Mutational analysis of an antibody Fv against a DUF982 protein

The target is a DUF982 domain-containing protein from Phnomibacter: MRNFTPEDLIAFHYNESSLTDTVAIAEALESSWPLQEKYRVIQDAARSLDRAKTAPRRQSVEAILAYGMAEIDTPTME

The starting Fv, numbered sequentially along each chain, is: VH: EVQLEQSGAELMKPGASVKISCKATGYSITKSYMEWIKQRPGHSLEWIGEIAPSDGSTYYNEKVKGKVTFTADASSNTAYMQLSSLTSEDSAVYYCARGLNPFGYWGQGTTLTVSS VL: DIELTQSPATLSVTPGDSVSLSCRASQSVSQQLHWYQQKSHESPRLLIKYASLLQSGIPSRFSGSGSGTDFTLSINSVETEDFGVYFCQQGFDLPYTFGGGTKLDIK

This is the structural model for those sequences.
């Protein structure tokens, strides 16, 4: 079982993952509640950034990284 | 196998409230989100929102804020959607679906008809 | 909200024809675009996830392509069981939204 980092999930969300990683993350999201929770946090962060459309680019990047780093140490597959 | 079984069709008067149930078998509802989708006759699908039964947290589409309330009961493995202050605009088929998107498992739908 | 525009609204074909259905998003949805089939009096059925990944149990005559704002569902050699309405759905941003649908009819 592969562990997915917050950076892996962010890349998945923005279509920046390899085909192999995309398939693996898609499958894991179907079967792992902890991964679903983490991905929802990323969706919420992305939506919050969109609402702050006048926000500086640095703040947008920092907000995404803060979510990713604070949220995900080790995803669990169940 | 995963199945979502919804409560039966409802015929309601304007101003009333109704509660639609969605009973899951084949998995625990605390291991996923539960999604709710509306479909008016001849219209597309409209995502209403979701509940995380594990902690009761909810997200509602702004278009239905104040109209809809989600709840869940882990002991019966059942999610609920309540609609209040019914109008003819609420006449639709309502689906539950297992989250997260994409929606791979759907209930059979509950037809709600609101008429005077 | 992200709007999804499907075209054509209706497509009339003979079994054996190959068809393509279009879904266009009002802003980029990355690859977070999914396709469903709905037959009369039935719940929607997931066909394609993440633009191009075939759902388990779906015949290989269905395929998907696209990214960003422009997506296509293709059916190679339509069968009679394929007639119904096809919806796209974006999962990129909340609220999730659906397209208006393309009805696939027998000619």
């Amino acid at each position: 079982m592969r562990n997915f980092t917050p950076e892996d999930l962010i890349a998945f969300h923005y279509n920046e993952s390899s085909l192999t990683d995309t398939v693996a993350i898609a499958e894991a999201l179907e079967s792992s509640w902890p991964l679903q929770e983490k991905y929802r946090v990323i969706q919420d962060a992305a939506r919050s950034l969109d609402r702050a459309k006048t926000a500086p680019r640095r703040q947008s990047v920092e907000a995404i990284l803060a979510y990713g780093m604070a949220e995900i140490d080790t995803p669990t597959m169940e | 196998e995963v199945q979502l079984e919804q409560s039966g069709a409802e015929l309601m008067k304007p101003g009333a409230s109704v509660k639609i149930s969605c009973k899951a078998t084949g998995y625990s509802i605390t291991k996923s989100y539960m999604e709710w989708i509306k479909q008016r006759p001849g219209h597309s699908l409209e995502w209403i929102g979701e509940i995380a039964p594990s902690d009761g947290s909810t997200y509602y589409n702004e278009k239905v804020k104040g109209k809809v309330t989600f709840t869940a009961d882990a002991s019966s493995n059942t999610a609920y959607m309540q609609l209040s202050s019914l109008t003819s605009e609420d006449s639709a088929v309502y689906y539950c679906a297992r989250g997260l998107n994409p929606f791979g498992y759907w209930g059979q739908g509950t037809t709600l008809t609101v008429s005077s | 909200d992200i709007e999804l525009t499907q075209s054509p609204a209706t497509l009339s074909v003979t079994p054996g024809d190959s068809v393509s259905l279009s879904c266009r998003a009002s802003q980029s949805v990355s690859q977070q675009l999914h396709w469903y089939q709905q037959k009369s009096h039935e719940s929607p059925r997931l066909l394609i996830k993440y633009a191009s990944l075939l759902q388990s149990g779906i015949p290989s005559r269905f395929s998907g392509s696209g990214s960003g704002t422009d997506f296509t569902l293709s059916i190679n050699s339509v069968e009679t069981e394929d007639f119904g309405v096809y919806f796209c759905q974006q999962g990129f941003d909340l609220p999730y939204t659906f397209g208006g649908g393309t009805k696939l009819d027998i000619k």

All structures and effects are computed rather than measured, with each effect drawn from a comparison of predicted interfaces.

The first mutant changes heavy-chain glutamate 50 to lysine and light-chain tyrosine 50 to phenylalanine. The glutamate forms a salt bridge with target Arg40, and the tyrosine rests against target Phe12 and Ala26. The pair is predicted to impair binding. No reliable pose emerges, but lysine plausibly repels Arg40.

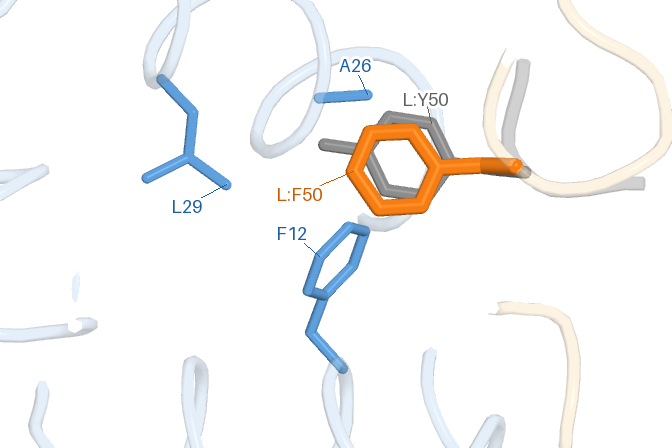
Light-chain tyrosine 50 (gray) to phenylalanine (orange), with target Phe12, Ala26 and Leu29 (blue). Dashes in these pictures mark polar contacts in a single prediction; some don't hold up in repeat predictions, and the text doesn't count them.

Heavy-chain alanine 52 to tyrosine and arginine 98 to asparagine accompany light-chain tyrosine 96 to histidine. The originals respectively contact target Trp33, hydrogen-bond to the Glu30 backbone and graze Gln43. This mutant is less likely to bind, by the model. Tyr52 bonds to target Glu37, but Asn98 and His96 make little contact. Losing the Glu30 bond and some packing around Trp33 may outweigh the gains.

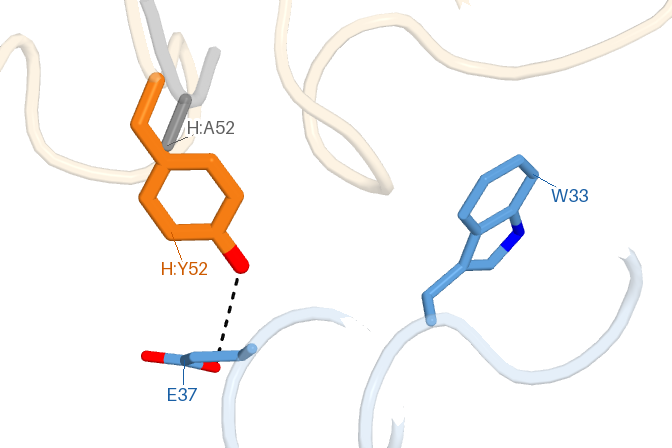
Heavy-chain alanine 52 to tyrosine, with target Trp33 and Glu37.

Heavy-chain arginine 98 to isoleucine comes with light-chain serine 30 to alanine and phenylalanine 92 to histidine. On the target, the arginine bonds to the Glu30 backbone, the serine bonds to the His13 and Asn15 backbone, and the phenylalanine covers His13 and Tyr14. The predicted complex is strongly destabilized. Its geometry is uncertain, though neither isoleucine nor alanine can supply the original side-chain hydrogen bonds.

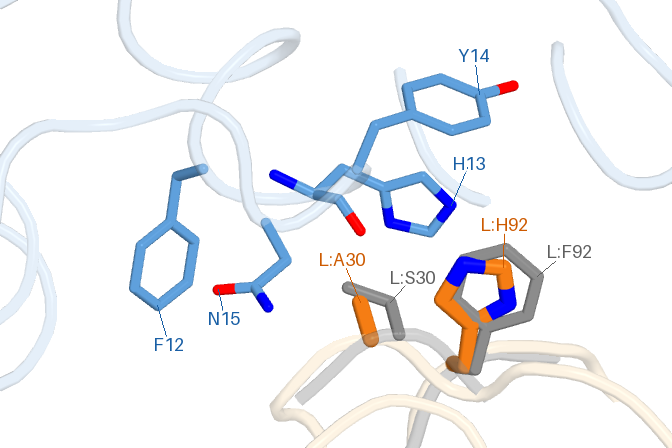
Light-chain serine 30 to alanine and phenylalanine 92 to histidine, with target Phe12 through Asn15.

The next mutant combines heavy-chain serine 32 to glycine and proline 102 to tyrosine with light-chain glutamine 31 to phenylalanine. The serine grazes target Trp33 and Gln36, the proline has no stable contact, and the glutamine bonds to the backbone of target Phe12 and Asn15. Predicted binding improves greatly, and this mutant replaces the starting design as the baseline. Tyr102 hydrogen-bonds to target Glu30 as heavy-chain Arg98 releases it, while Phe31 lies against target Phe12, Asn15 and Thr22. Both rings probably bury more surface, although their contributions cannot be separated.

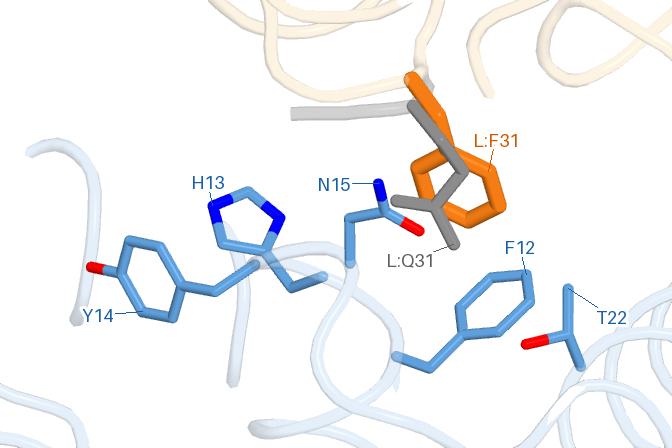
Light-chain glutamine 31 to phenylalanine, with target Phe12, Asn15 and Thr22.

Heavy-chain glycine 32 to serine is paired with light-chain leucine 94 to lysine. The glycine skims target Trp33 and Gln36, and the leucine backbone bonds to target Arg51. Predicted binding is essentially unchanged, so the baseline stays. Lys94 forms a salt bridge with target Asp44 but sits near the positive Arg40, and light-chain Gly91 and Phe92 lose backbone bonds to target Arg47. These effects may cancel.

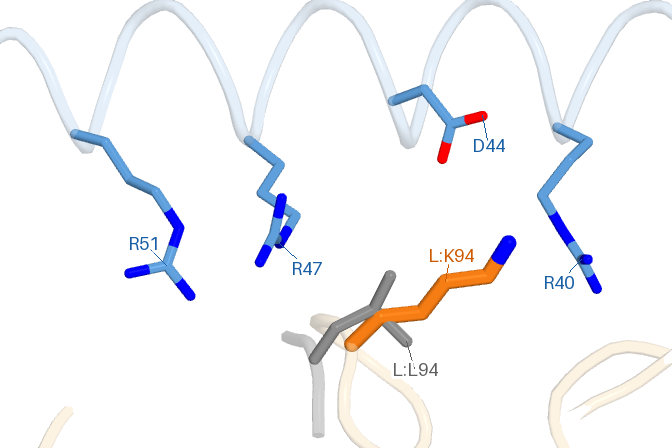
Light-chain leucine 94 to lysine, with target Arg40, Asp44, Arg47 and Arg51.

Light-chain tyrosine 50 to glutamine and glycine 91 to methionine replace the ring on target Phe12 and Ala26 and a residue whose backbone bonds to target Arg47. Together they are predicted to destabilize the complex severely. Both new residues make only glancing contact, suggesting that flexible side chains replace neither the ring's packing nor the glycine's close fit.

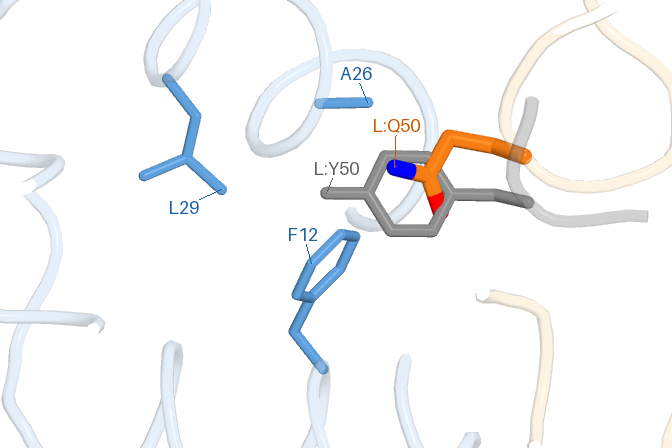
Light-chain tyrosine 50 to glutamine, with target Phe12, Ala26 and Leu29.

Heavy-chain threonine 30 to asparagine and leucine 100 to valine alter a marginal contact with target Trp33 and packing against target Gln36 and Tyr39. The model rates binding as less likely. Asn30 stays peripheral, and Val100 keeps Gln36 but loses Tyr39, probably because it is too short. Light-chain bonds to target Arg47 and Arg51 also disappear.

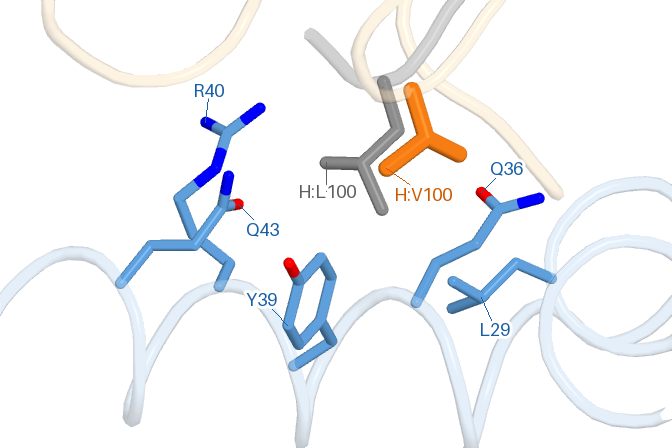
Heavy-chain leucine 100 to valine, with target Gln36 and Tyr39.

Heavy-chain glycine 32 to phenylalanine joins light-chain serine 30 to aspartate and leucine 94 to isoleucine. The glycine lies near target Trp33, the serine bonds to the target His13 backbone, and the leucine backbone bonds to target Arg51. A large loss of binding is predicted. Phe32 reaches target Ser31, but both of those bonds are gone. Aspartate may be unsuitable because it cannot donate a hydrogen bond as serine does.

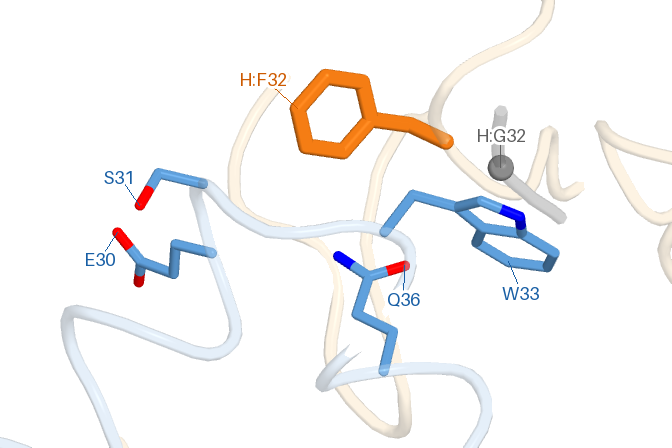
Heavy-chain glycine 32 to phenylalanine, with target Ser31, Trp33 and Gln36.

Light-chain aspartate 93 to glycine and leucine 94 to lysine change two residues that hold target Arg51, through a salt bridge and a backbone bond respectively. The pair is predicted to stabilize the complex and is carried forward. Lys94 again pairs with target Asp44 beside Arg40, and heavy-chain Leu100 gains contacts with target Leu29 and Arg40. Since the earlier Lys94 mutant is neutral, Gly93 may help the loop accommodate the lysine, despite making little contact itself.

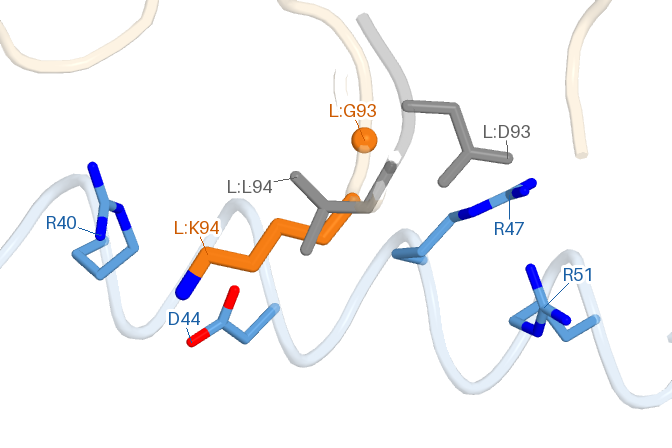
Light-chain aspartate 93 to glycine and leucine 94 to lysine, with target Arg40, Asp44, Arg47 and Arg51.

Heavy-chain tyrosine 33 to threonine is tested with heavy-chain leucine 100 to tyrosine. Tyr33 lies against target Trp33 and Arg40, and Leu100 against target Leu29, Gln36 and Tyr39. By the model, this mutant is far less likely to bind. It cannot be placed reliably, but threonine may leave a gap while tyrosine crowds the leucine's site.

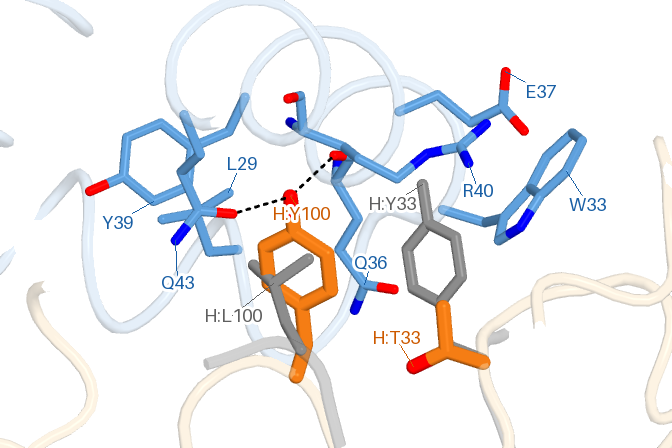
Heavy-chain tyrosine 33 to threonine and leucine 100 to tyrosine, with target Leu29, Trp33, Gln36, Tyr39 and Arg40.

Light-chain tyrosine 50 to arginine and glycine 91 to glutamine revisit the ring on target Phe12 and Ala26 and the glycine, whose backbone now bonds to target Gln43. These mutations are predicted to impair binding. Gln91 keeps the bond, but Arg50 retains only Phe12, and heavy-chain Leu100 leaves target Leu29 and Tyr39. Poorer hydrophobic packing is a likely cause.

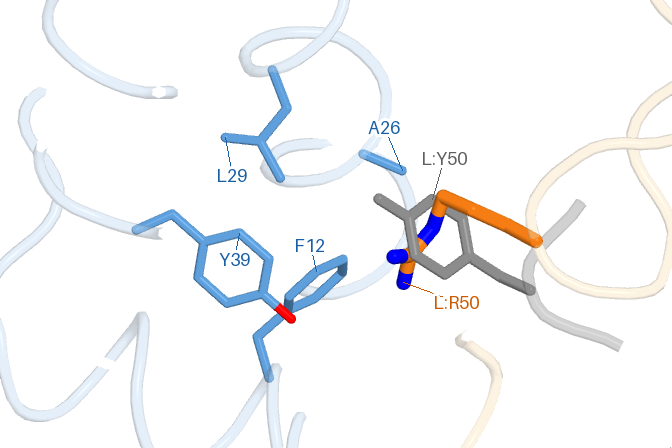
Light-chain tyrosine 50 to arginine, with target Phe12, Ala26, Leu29 and Tyr39.

Heavy-chain leucine 100 to glutamine and asparagine 101 to tyrosine come with light-chain glycine 93 to tryptophan. The leucine sits among target Leu29, Gln36 and Tyr39, while the other two make faint contacts around target Gln43. The modelled complex is much less stable and has no dependable pose. A polar group in the leucine's site, two bulky additions, or both could be responsible.

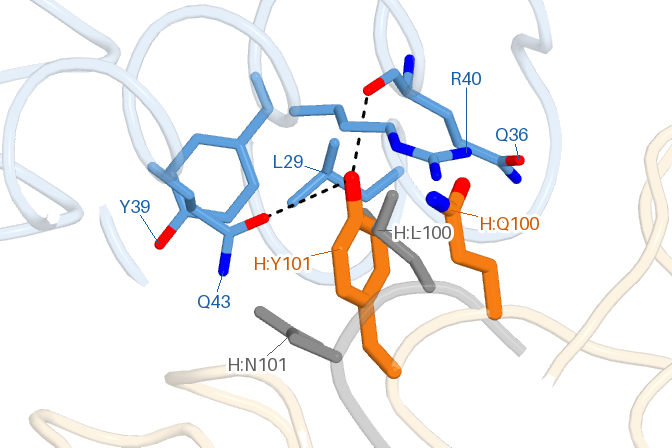
Heavy-chain leucine 100 to glutamine and asparagine 101 to tyrosine, with target Leu29, Gln36, Tyr39 and Gln43.

Light-chain serine 30 to proline and tyrosine 50 to phenylalanine affect hydrogen bonds to the backbone of target His13 and Asn15 and packing against target Phe12 and Ala26. Predicted binding falls sharply. Phe50 keeps the packing, whereas Pro30 touches target Tyr14 without the bonds. This points toward proline, but both mutants containing Phe50 fare poorly, so the tyrosine hydroxyl may also matter.

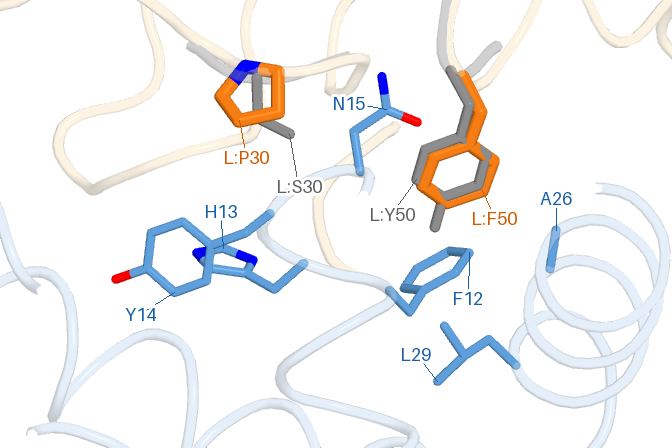
Light-chain serine 30 to proline and tyrosine 50 to phenylalanine, with target Phe12 through Asn15 and Ala26.

Heavy-chain glycine 32 to serine now accompanies light-chain serine 30 to tyrosine. Gly32 skims target Trp33 and Gln36, while Ser30 touches target Tyr14 and bonds to the backbone on either side. This mutant is predicted to improve binding and becomes the baseline. Ser32 remains marginal, and Tyr30 lies against Tyr14 without the backbone bonds, so they are not essential. Added packing may compensate, as heavy-chain Ser54 meets target Trp33 and light-chain Phe92 meets target Arg47 and Asp50.

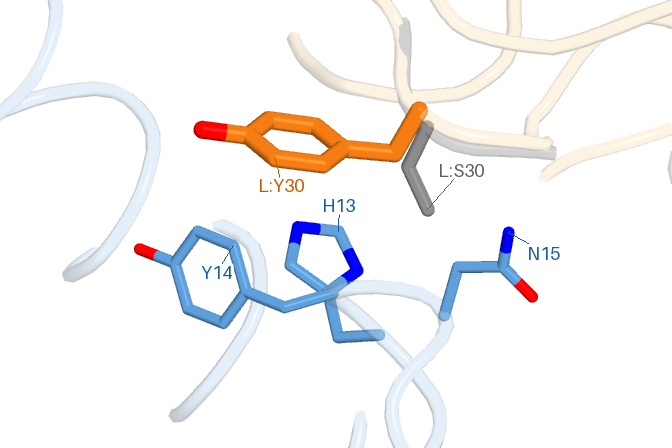
Light-chain serine 30 to tyrosine, with target His13, Tyr14 and Asn15.

Heavy-chain glutamate 35 to aspartate and light-chain glycine 93 to glutamate alter light contacts, the first with target Arg40 and the second with target Gln43 and Arg47. The model finds little difference, and neither is kept. Asp35 makes no lasting contact, while Glu93 forms a salt bridge with target Arg51, perhaps offset by lost light-chain contacts with target Arg47 and Asp50.

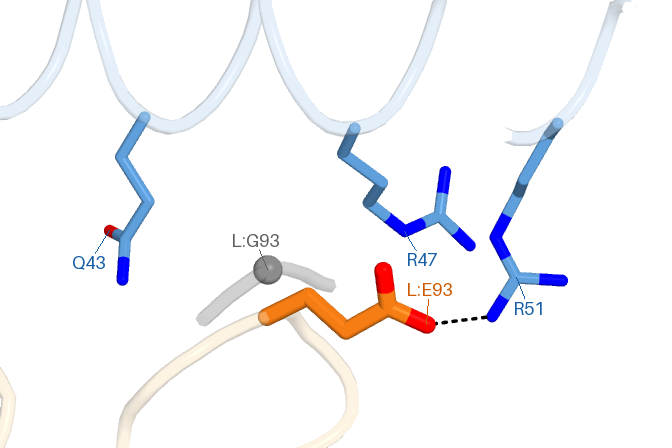
Light-chain glycine 93 to glutamate, with target Gln43, Arg47 and Arg51.

Heavy-chain lysine 31 to glutamate and glutamate 50 to tryptophan replace a residue resting on target Trp33 and the salt-bridge partner of target Arg40. They are predicted to destabilize the complex. Glu31 largely loses Trp33, and Trp50 lies against Arg40, which pairs with heavy-chain Glu35 instead. That substitute bridge apparently does not make up for the losses.

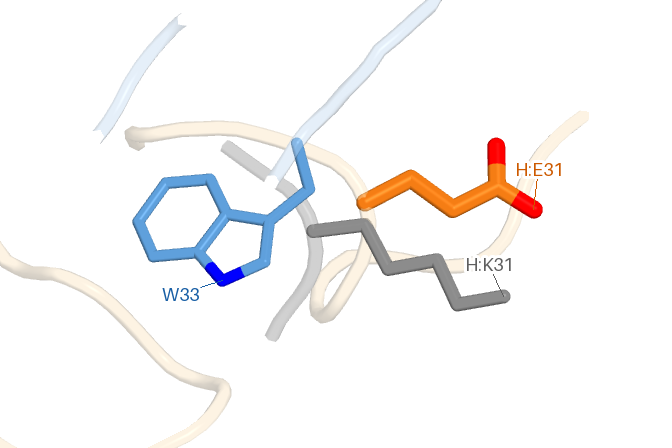
Heavy-chain lysine 31 to glutamate, with target Trp33.

The best design carries heavy-chain Tyr102 and light-chain Tyr30, Phe31, Gly93 and Lys94, with heavy-chain Ser32 restored. Its interface is modelled confidently, and it is predicted to bind far better than the starting Fv. Its sequence is: VH: EVQLEQSGAELMKPGASVKISCKATGYSITKSYMEWIKQRPGHSLEWIGEIAPSDGSTYYNEKVKGKVTFTADASSNTAYMQLSSLTSEDSAVYYCARGLNYFGYWGQGTTLTVSS VL: DIELTQSPATLSVTPGDSVSLSCRASQSVYFQLHWYQQKSHESPRLLIKYASLLQSGIPSRFSGSGSGTDFTLSINSVETEDFGVYFCQQGFGKPYTFGGGTKLDIK

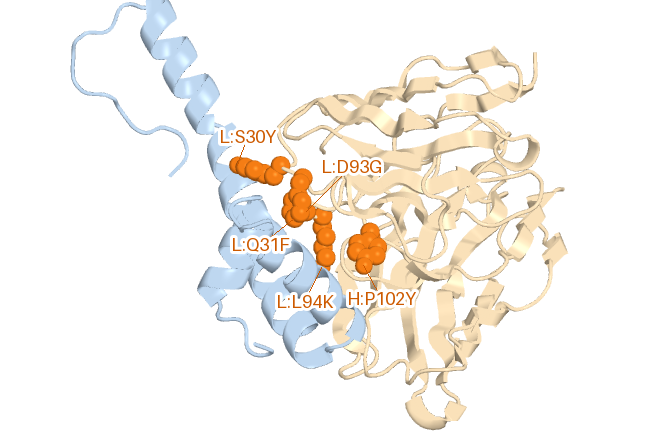
The final complex, with the target pale blue, the binder pale orange and the mutated side chains as orange spheres.

Overall, the predictions favor aromatic residues at light-chain positions 30, 31, 50 and 92, covering target Phe12 through Asn15, Thr22 and Ala26. In the heavy chain, they favor Tyr33 against target Trp33, a leucine-sized hydrophobe at position 100 against target Leu29 and Tyr39, an acid at position 50 for target Arg40, and Tyr102 bonding to target Glu30. Light-chain Lys94 is favored alongside glycine or glutamate at position 93. Because every mutant carries several mutations, these preferences are inferences. The predictions disfavor combinations that put lysine or tryptophan at heavy-chain position 50, make heavy-chain Leu100 smaller, larger or polar, replace light-chain Tyr50 or Gly91, or put alanine, aspartate or proline at light-chain position 30.